# A helical minibinder against ribosomal protein uS15y

The starting design was an 88-residue helical minibinder set against the eukaryotic small ribosomal subunit protein uS15y.

Target sequence: MGRMHSRGKGISASALPYKRSSPSWLKTTSQDVDESICKFAKKGLTPSQIGVILRDSHGIPQVKSVTGSKILRILKAHGLAPEIPEDLYHLIKKAVAIRKHLERNRKDKDSKFRLILVESRIHRLARYYKKTKKLPPVWKYESTTASTLVA

Starting binder sequence: GEDDEEFDKAIEALFKALGLDKELSDESLEKLLKIARLIRKLLRSDDDDEEEEDAAVMMAADFREEFGEIFEKFMAAFQEYLREEDEQ

Predicted starting complex, target first:
Amino acid sequence: MGRMHSRGKGISASALPYKRSSPSWLKTTSQDVDESICKFAKKGLTPSQIGVILRDSHGIPQVKSVTGSKILRILKAHGLAPEIPEDLYHLIKKAVAIRKHLERNRKDKDSKFRLILVESRIHRLARYYKKTKKLPPVWKYESTTASTLVA
Amino acid sequence: GEDDEEFDKAIEALFKALGLDKELSDESLEKLLKIARLIRKLLRSDDDDEEEEDAAVMMAADFREEFGEIFEKFMAAFQEYLREEDEQ
């Protein structure tokens, strides 16, 4: 039998295996992680971006190990899963890069103009995908959440 | 149709509505129309054509250097026109 938890009365001060995290601590952290995932998704972040943020900012190396589910599955359970087509994702990534540049170079009017073009393309493409049912009708591009974190 | 002739007429109407036909030479209005055409082409393209995007950025920069406030005024109205066109 694998693990037996029948603890002999012996010397319990011996080196026990390090199994910290056991279920109760993990359950509390799992709820916090689920809420964070949903909050980030409502801001328009992709599952990959959410995973990076959780790793870098919250010290969570693998969401599955804490929540038992992939980020995307958690988002689907809450109706927040963005199935973003690859071309739309590329445009959003480009817009985020330009916004990050503009935070440091507010007077760069060429980049500001370029951002207008890219964001207009994002809106057109998103509208097309909503019409063809490849995006949920509630999906929307939010520049504030797209520009703040990962890309 | 929704062809290029209707687009050009719409942009010329925007020029008049904003008073730009009295502020700019015919040559400058033609440059601005060319910028508008290029922007529309880029937005309707399926591909991310960086060479044409760079060209639009350069043409806009040249125009903005001489007529910066006018360019911003036009762009605000033009963005609204493009939004209305997309809602078809």

The structures described here were computed, and every statement about binding rests on calculation rather than experiment.

The binder lay across a helical, largely basic face of the target. Its I39, V57, A60, F71 and M75 gathered around the target's F113, while its L43 rested on target S120 and R121. Acidic binder residues formed salt bridges around this nonpolar centre: D48 with target K94 and R121, E53 with K94 and R114, D54 with R114, and D86 with R124. The binder's R64 paired with the target's D110.

All mutations below were in the binder. Each variant was made from, and compared with, the best design up to that point, called the parent sequence.

## 1. L43V

With L43V, in helix 2, predicted affinity rose. Valine still packed against target S120 and R121, although the backbone hydrogen bond to R124 disappeared. Elsewhere, binder R44, E53 and A56 gained packing on target R124, L117 and F113, respectively, and binder D48 lost its salt bridge to K94. The shorter side chain may have let the surrounding surfaces settle together. The mutation was carried forward.

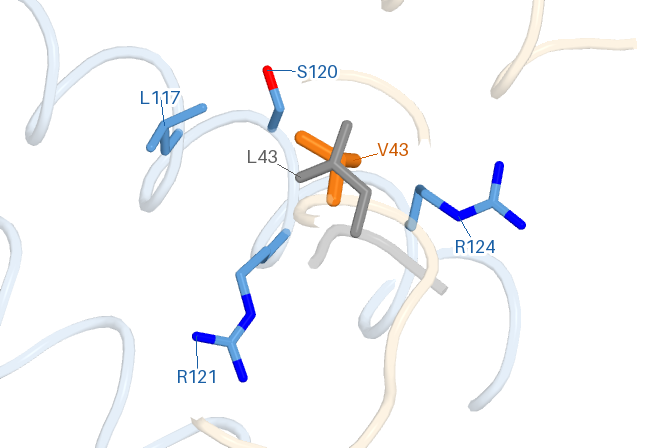
L43V near target S120, R121 and R124, with the old side chain in gray, the new one in orange and target residues in blue. Each close-up shows one of several predicted models, with close polar atoms joined by dashes; the text follows the consensus of the predictions, so the two can differ.

## 2. R44M/S45G/D48Y

The R44M/S45G/D48Y variant was predicted to bind better. At the end of helix 2, methionine kept the packing on target R124 without placing one positive charge beside another. In the following loop, Y48 exchanged the aspartate's salt bridge with target R121 for packing on L91, L117, V118 and R121, a largely nonpolar patch suited to an aromatic ring.

G45 formed a backbone hydrogen bond to target R121, which serine had only grazed, and binder L42, V43 and D46 did likewise. Glycine's flexibility may have helped the loop wrap around the arginine. Binder V43, E53 and A56 lost some packing. No mutation could be credited alone, and all three entered the parent sequence.

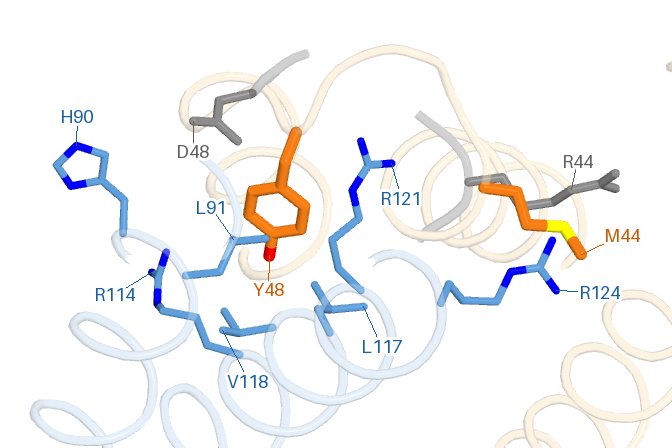
D48Y and R44M with target L91, L117, V118, R121 and R124.

## 3. D47E

D47E left computed binding about the same. Both acids at this loop position made only glancing contact with target R121, so the added length found no new partner. The parent sequence was retained.

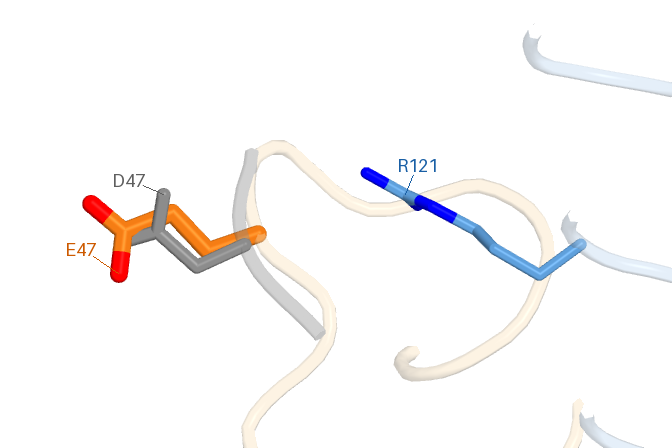
D47E beside target R121.

## 4. D86A

Predicted affinity held steady with D86A, in helix 4. The parent's aspartate packed on target R124 and formed salt bridges with R124 and R127, whereas alanine scarcely reached either. Such pairs near the end of a chain may gain little over contact with water. The mutation was not adopted.

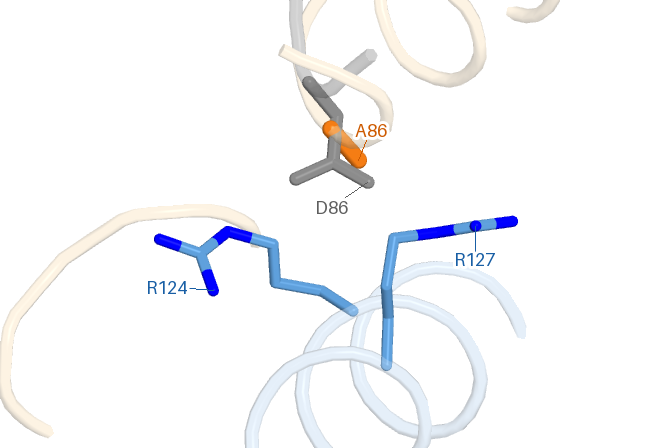
D86A opposite target R124 and R127.

## 5. Q79G

Q79G made no appreciable difference to the modelled interaction. Glutamine in helix 4 had rested against target I116, and glycine made no lasting contact, suggesting that this packing contributed little. The parent kept Q79.

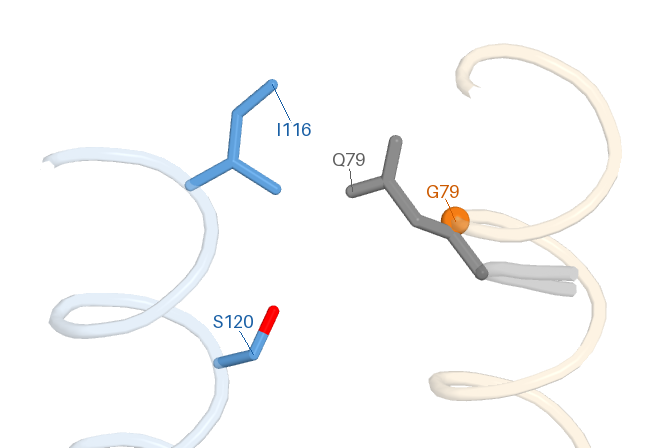
Q79G near target I116 and S120.

## 6. R64D

With R64D, in helix 3, computed binding went down sharply. Arginine had packed along target K109 and formed a salt bridge with D110. Aspartate paired with K109 instead, and binder Y48 lost its packing on target L117. The new salt bridge was probably a poor exchange, since it gave up the long side chain's packing and brought a negative charge near the target's D110. The variant was discarded.

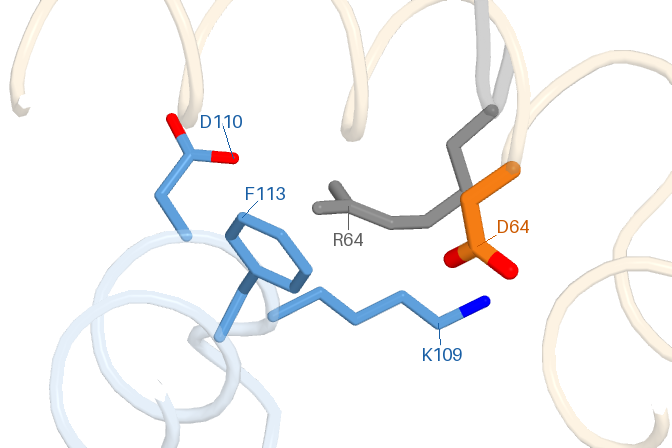
R64D with target K109, D110 and F113.

## 7. E50H/V57I/A61V

The modelled interaction became much weaker with E50H/V57I/A61V, all in helix 3. The binder adopted a different pose. Position 50 lost its salt bridge to target K94 and merely brushed T144. Position 57 left target D110, F113 and R114 for E119, S120 and H123, while position 61, formerly just in reach of D110, packed on S120 and R124. Added bulk or the lost charge could have disfavored the original fit, but the effects were not separable. None was kept.

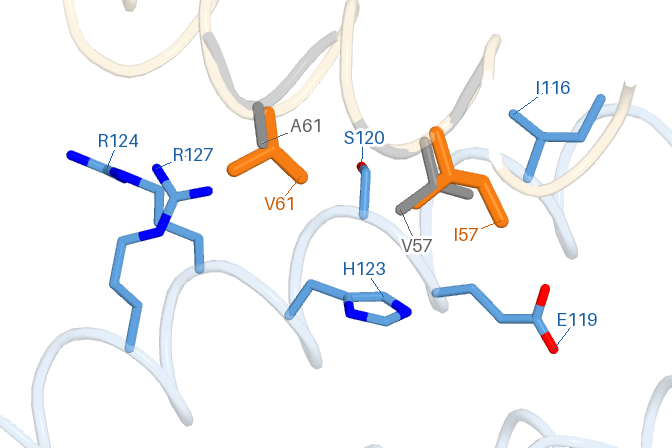
V57I and A61V near target E119, S120, H123 and R124, with the old binder laid onto the new pose.

## 8. D3E/D54E/A77V

D3E/D54E/A77V was predicted to bind about as well as the parent. Positions 3, in helix 1, and 77, in helix 4, had no steady contact with the target before or after. In helix 3, glutamate preserved the salt bridge from position 54 to target R114. The parent sequence stayed in place.

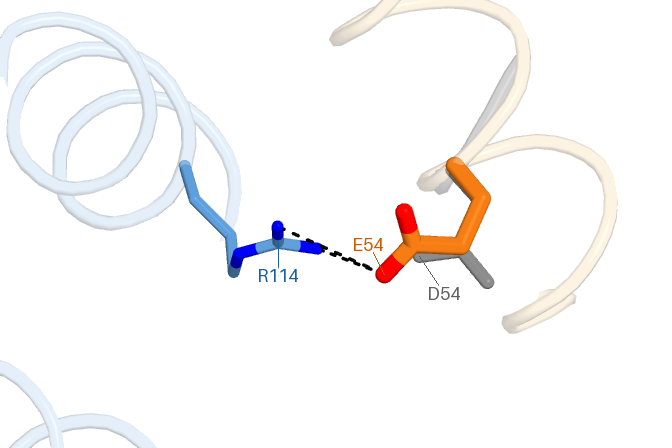
D54E beside target R114.

## 9. E53Y/M75W/E87F

Predicted affinity fell with E53Y/M75W/E87F, and the pose changed. In helix 3, E53 had bridged target K94 and R114; tyrosine instead packed on I116 and E119 and hydrogen-bonded to E119. In helix 4, W75 kept contact with target F113 and added L117, while F87 lost the glutamate's slight contact with R127. The new aromatic packing apparently did not make up for the original arrangement, and the variant was set aside.

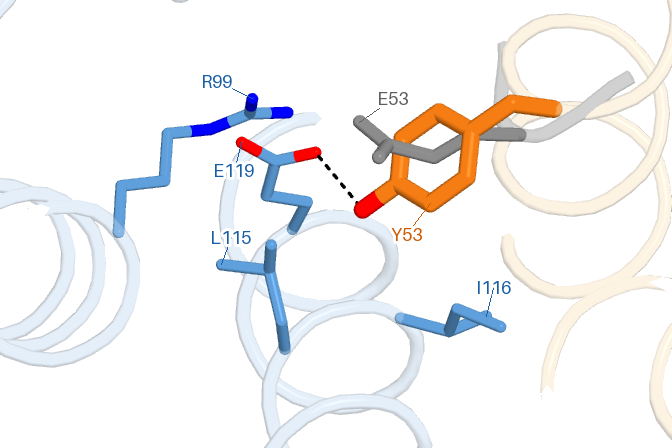
E53Y near target I116 and E119, with the old binder laid onto the new pose.

## 10. A60S

Computed binding was essentially unchanged by A60S. Serine packed on target F113 as alanine had, suggesting that this helix 3 position could accept a small polar group. The parent kept alanine.

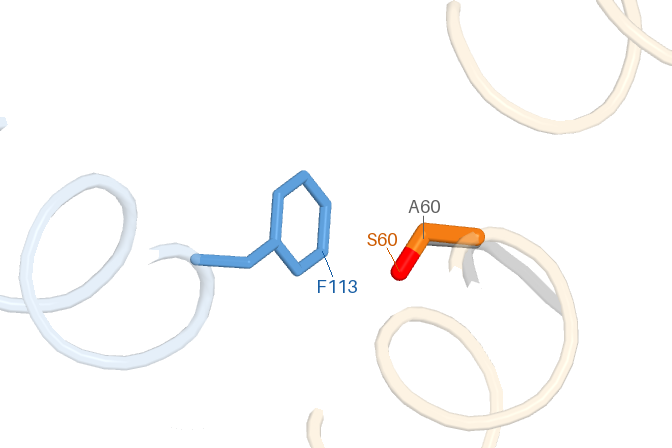
A60S against target F113.

## 11. Y48F/E53W/F71M

The Y48F/E53W/F71M variant was predicted to bind worse. In its altered pose, F48 no longer met the target patch of L91, L117, V118 and R121, and M71, in helix 4, lost the contact with F113. W53 replaced the salt bridges to target K94 and R114 with packing on K112, L115 and I116 and a hydrogen bond to E119. Because the whole binder moved, the result did not show whether the hydroxyl of Y48 mattered. The mutations were dropped.

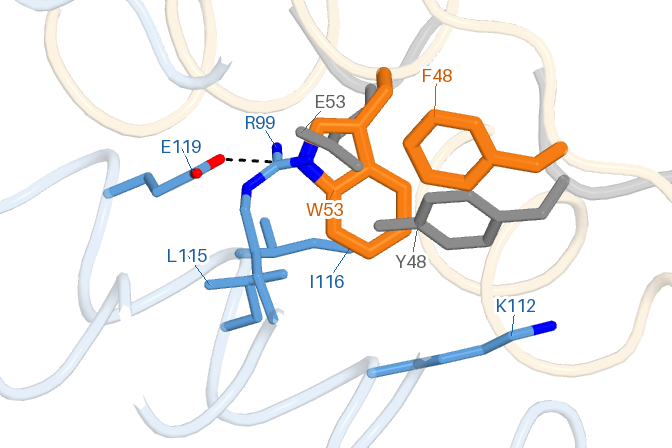
E53W and Y48F with target K112, L115, I116 and E119, with the old binder laid onto the new pose.

## 12. E53N/A56L/A61L

With E53N/A56L/A61L, predicted affinity fell steeply. No reliable pose emerged, so new contacts could not be assigned. In the parent, E53 paired with target K94 and R114, A56 lay at the edge of F113 and L117, and A61 grazed D110. Removing the charge and enlarging both alanines may have spoiled the fit of helix 3. The parent sequence was retained.

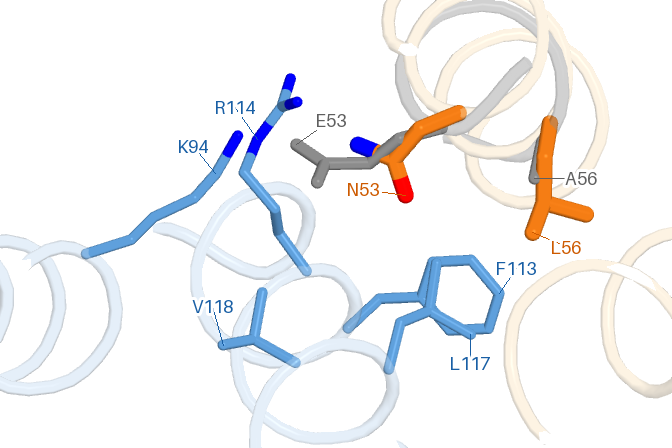
E53N and A56L near target K94, F113, R114 and L117, with the variant laid onto the earlier design's pose.

## 13. D47E/M75K/D86A

The modelled interaction stayed about as strong with D47E/M75K/D86A. E47 again only skirted target R121, and A86 had a backbone hydrogen bond to R127 in place of the aspartate's salt bridges. K75 packed on target F113 and I116, although binder V57 lost its packing on F113. Lysine's hydrocarbon stem plausibly stood in for methionine. These mutations were not carried forward.

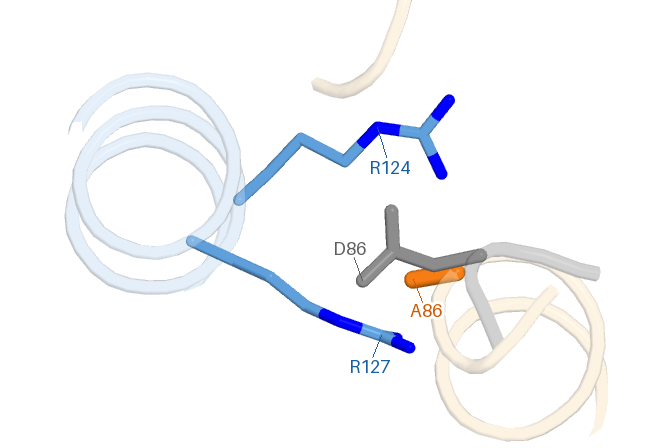
D86A with target R124 and R127.

## 14. E53D

E53D was predicted to bind far worse. Aspartate kept the salt bridge to target R114 but lost both the packing on that residue and the bridge to K94. Binder V43 and D46 also lost their backbone hydrogen bonds to target R121, and Y48 left L91, while V43 gained packing on L117. Since the charge was unchanged, glutamate's extra methylene appeared necessary to span both basic partners and perhaps to keep the nearby loop seated. E53 was retained.

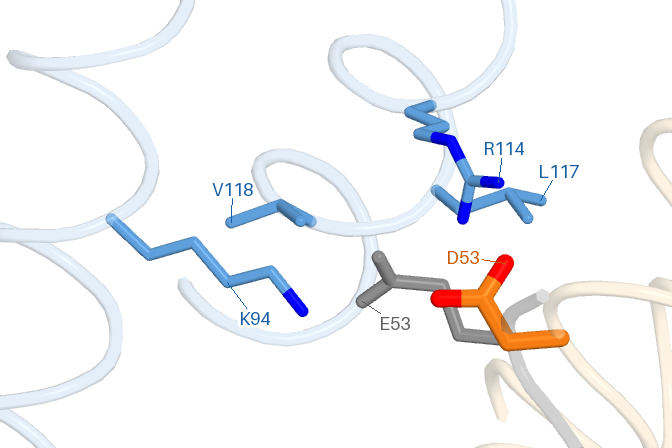
E53D near target K94 and R114.

## 15. E53D/A56P/Q79M

Computed binding dropped substantially with E53D/A56P/Q79M. The binder took another pose, with D53 paired to target R99 rather than K94 and R114. P56 lost the alanine's marginal contacts with target F113 and L117, and position 79 moved from I116 to D110 and F113. Proline may have distorted helix 3, but E53D alone had already caused a large predicted loss. The variant was discarded.

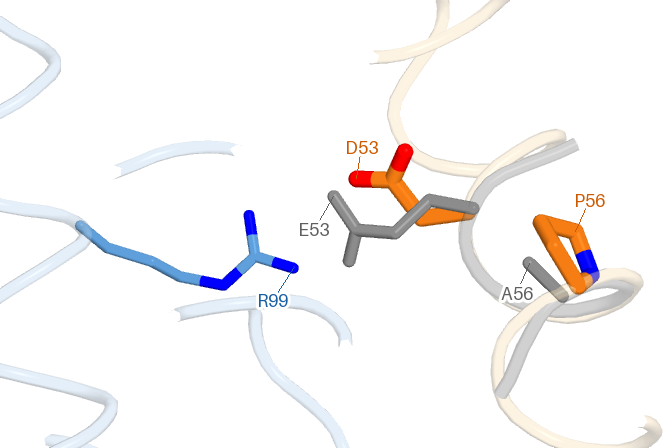
E53D and A56P with target R99, with the old binder laid onto the new pose.

## 16. D54E

On its own, D54E left predicted affinity level with the parent's. Either acid formed the salt bridge with target R114, so length seemed less important here than at neighbouring binder position 53. The parent kept D54.

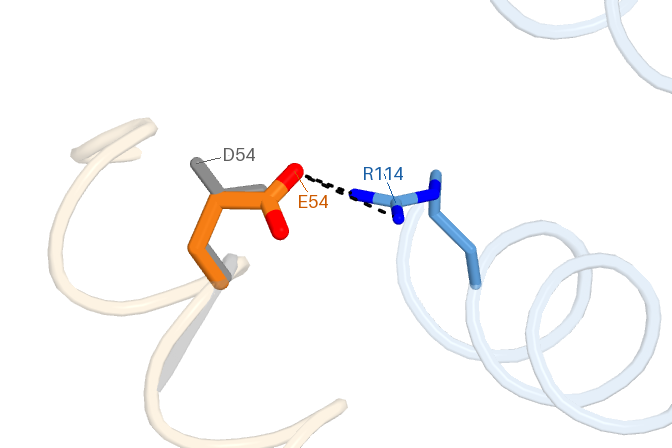
D54E with target R114.

## 17. D47P/R64K/D86G

D47P/R64K/D86G weakened the modelled interaction. K64 kept the salt bridge to target D110 but replaced packing on K109 with a hydrogen bond to its backbone. P47 remained marginal to target R121, and G86 traded the aspartate's packing and salt bridges for a backbone hydrogen bond to R127. Binder D46 switched from a backbone hydrogen bond to a salt bridge with target R121, and Y48 lost L117. A stiffer loop or poorer packing at position 64 could have been responsible, but neither was isolated. None was adopted.

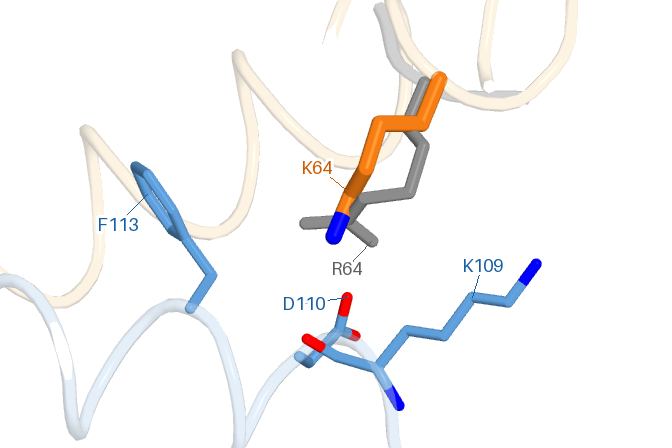
R64K near target K109, D110 and F113.

## 18. K41E

K41E had little effect on computed binding. Lysine in helix 2 made no steady target contact, and glutamate only just approached target R121, apparently too loosely for the opposite charge to help. The parent sequence was unchanged.

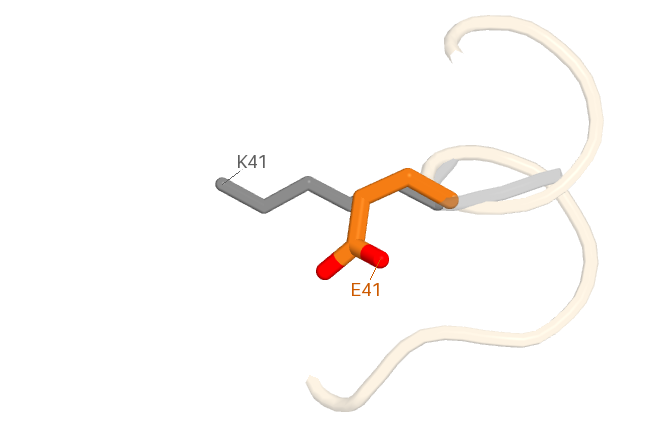
K41E, with no target residue close enough to be drawn.

## The resulting design

The best design was variant 2, carrying L43V/R44M/S45G/D48Y. It was predicted to bind far better than the starting design, and its interface was modelled with confidence.

Final binder sequence: GEDDEEFDKAIEALFKALGLDKELSDESLEKLLKIARLIRKLVMGDDYDEEEEDAAVMMAADFREEFGEIFEKFMAAFQEYLREEDEQ

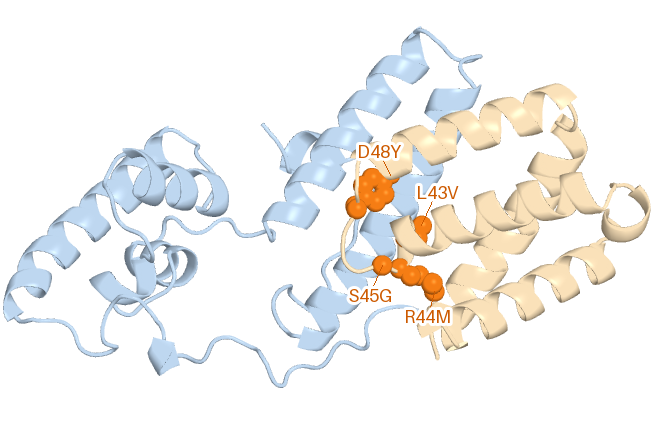
The final complex, with the target in pale blue, the binder in pale orange and side chains that differ from the start as orange spheres.

## What the target asked of a binder

The predictions favored a nonpolar centre flanked by precisely placed charges. Binder I39, V57, A60, F71 and M75 surrounded target F113, with serine tolerated at 60 and, in a combined variant, lysine at 75. Near the end of helix 2 they favored the compact V43 and, as a group, an uncharged M44 against target R124, a flexible G45 in the backbone cradle around R121, and an aromatic Y48 on L91, L117 and V118.

The clearest preferences were for glutamate at binder position 53, long enough to reach target K94 and R114, and arginine at 64, packing on K109 while pairing with D110. Either acid served at 54, while positions 41, 47, 79 and 86 accepted substitution with little predicted effect.

The predictions argued against shortening E53 or reversing the charge of R64. Every combination that replaced E53 or added bulk to the contact face of helix 3 also lowered predicted affinity and displaced or unsettled the pose. On this basic surface, the reach and position of a charge appeared to matter as much as its sign.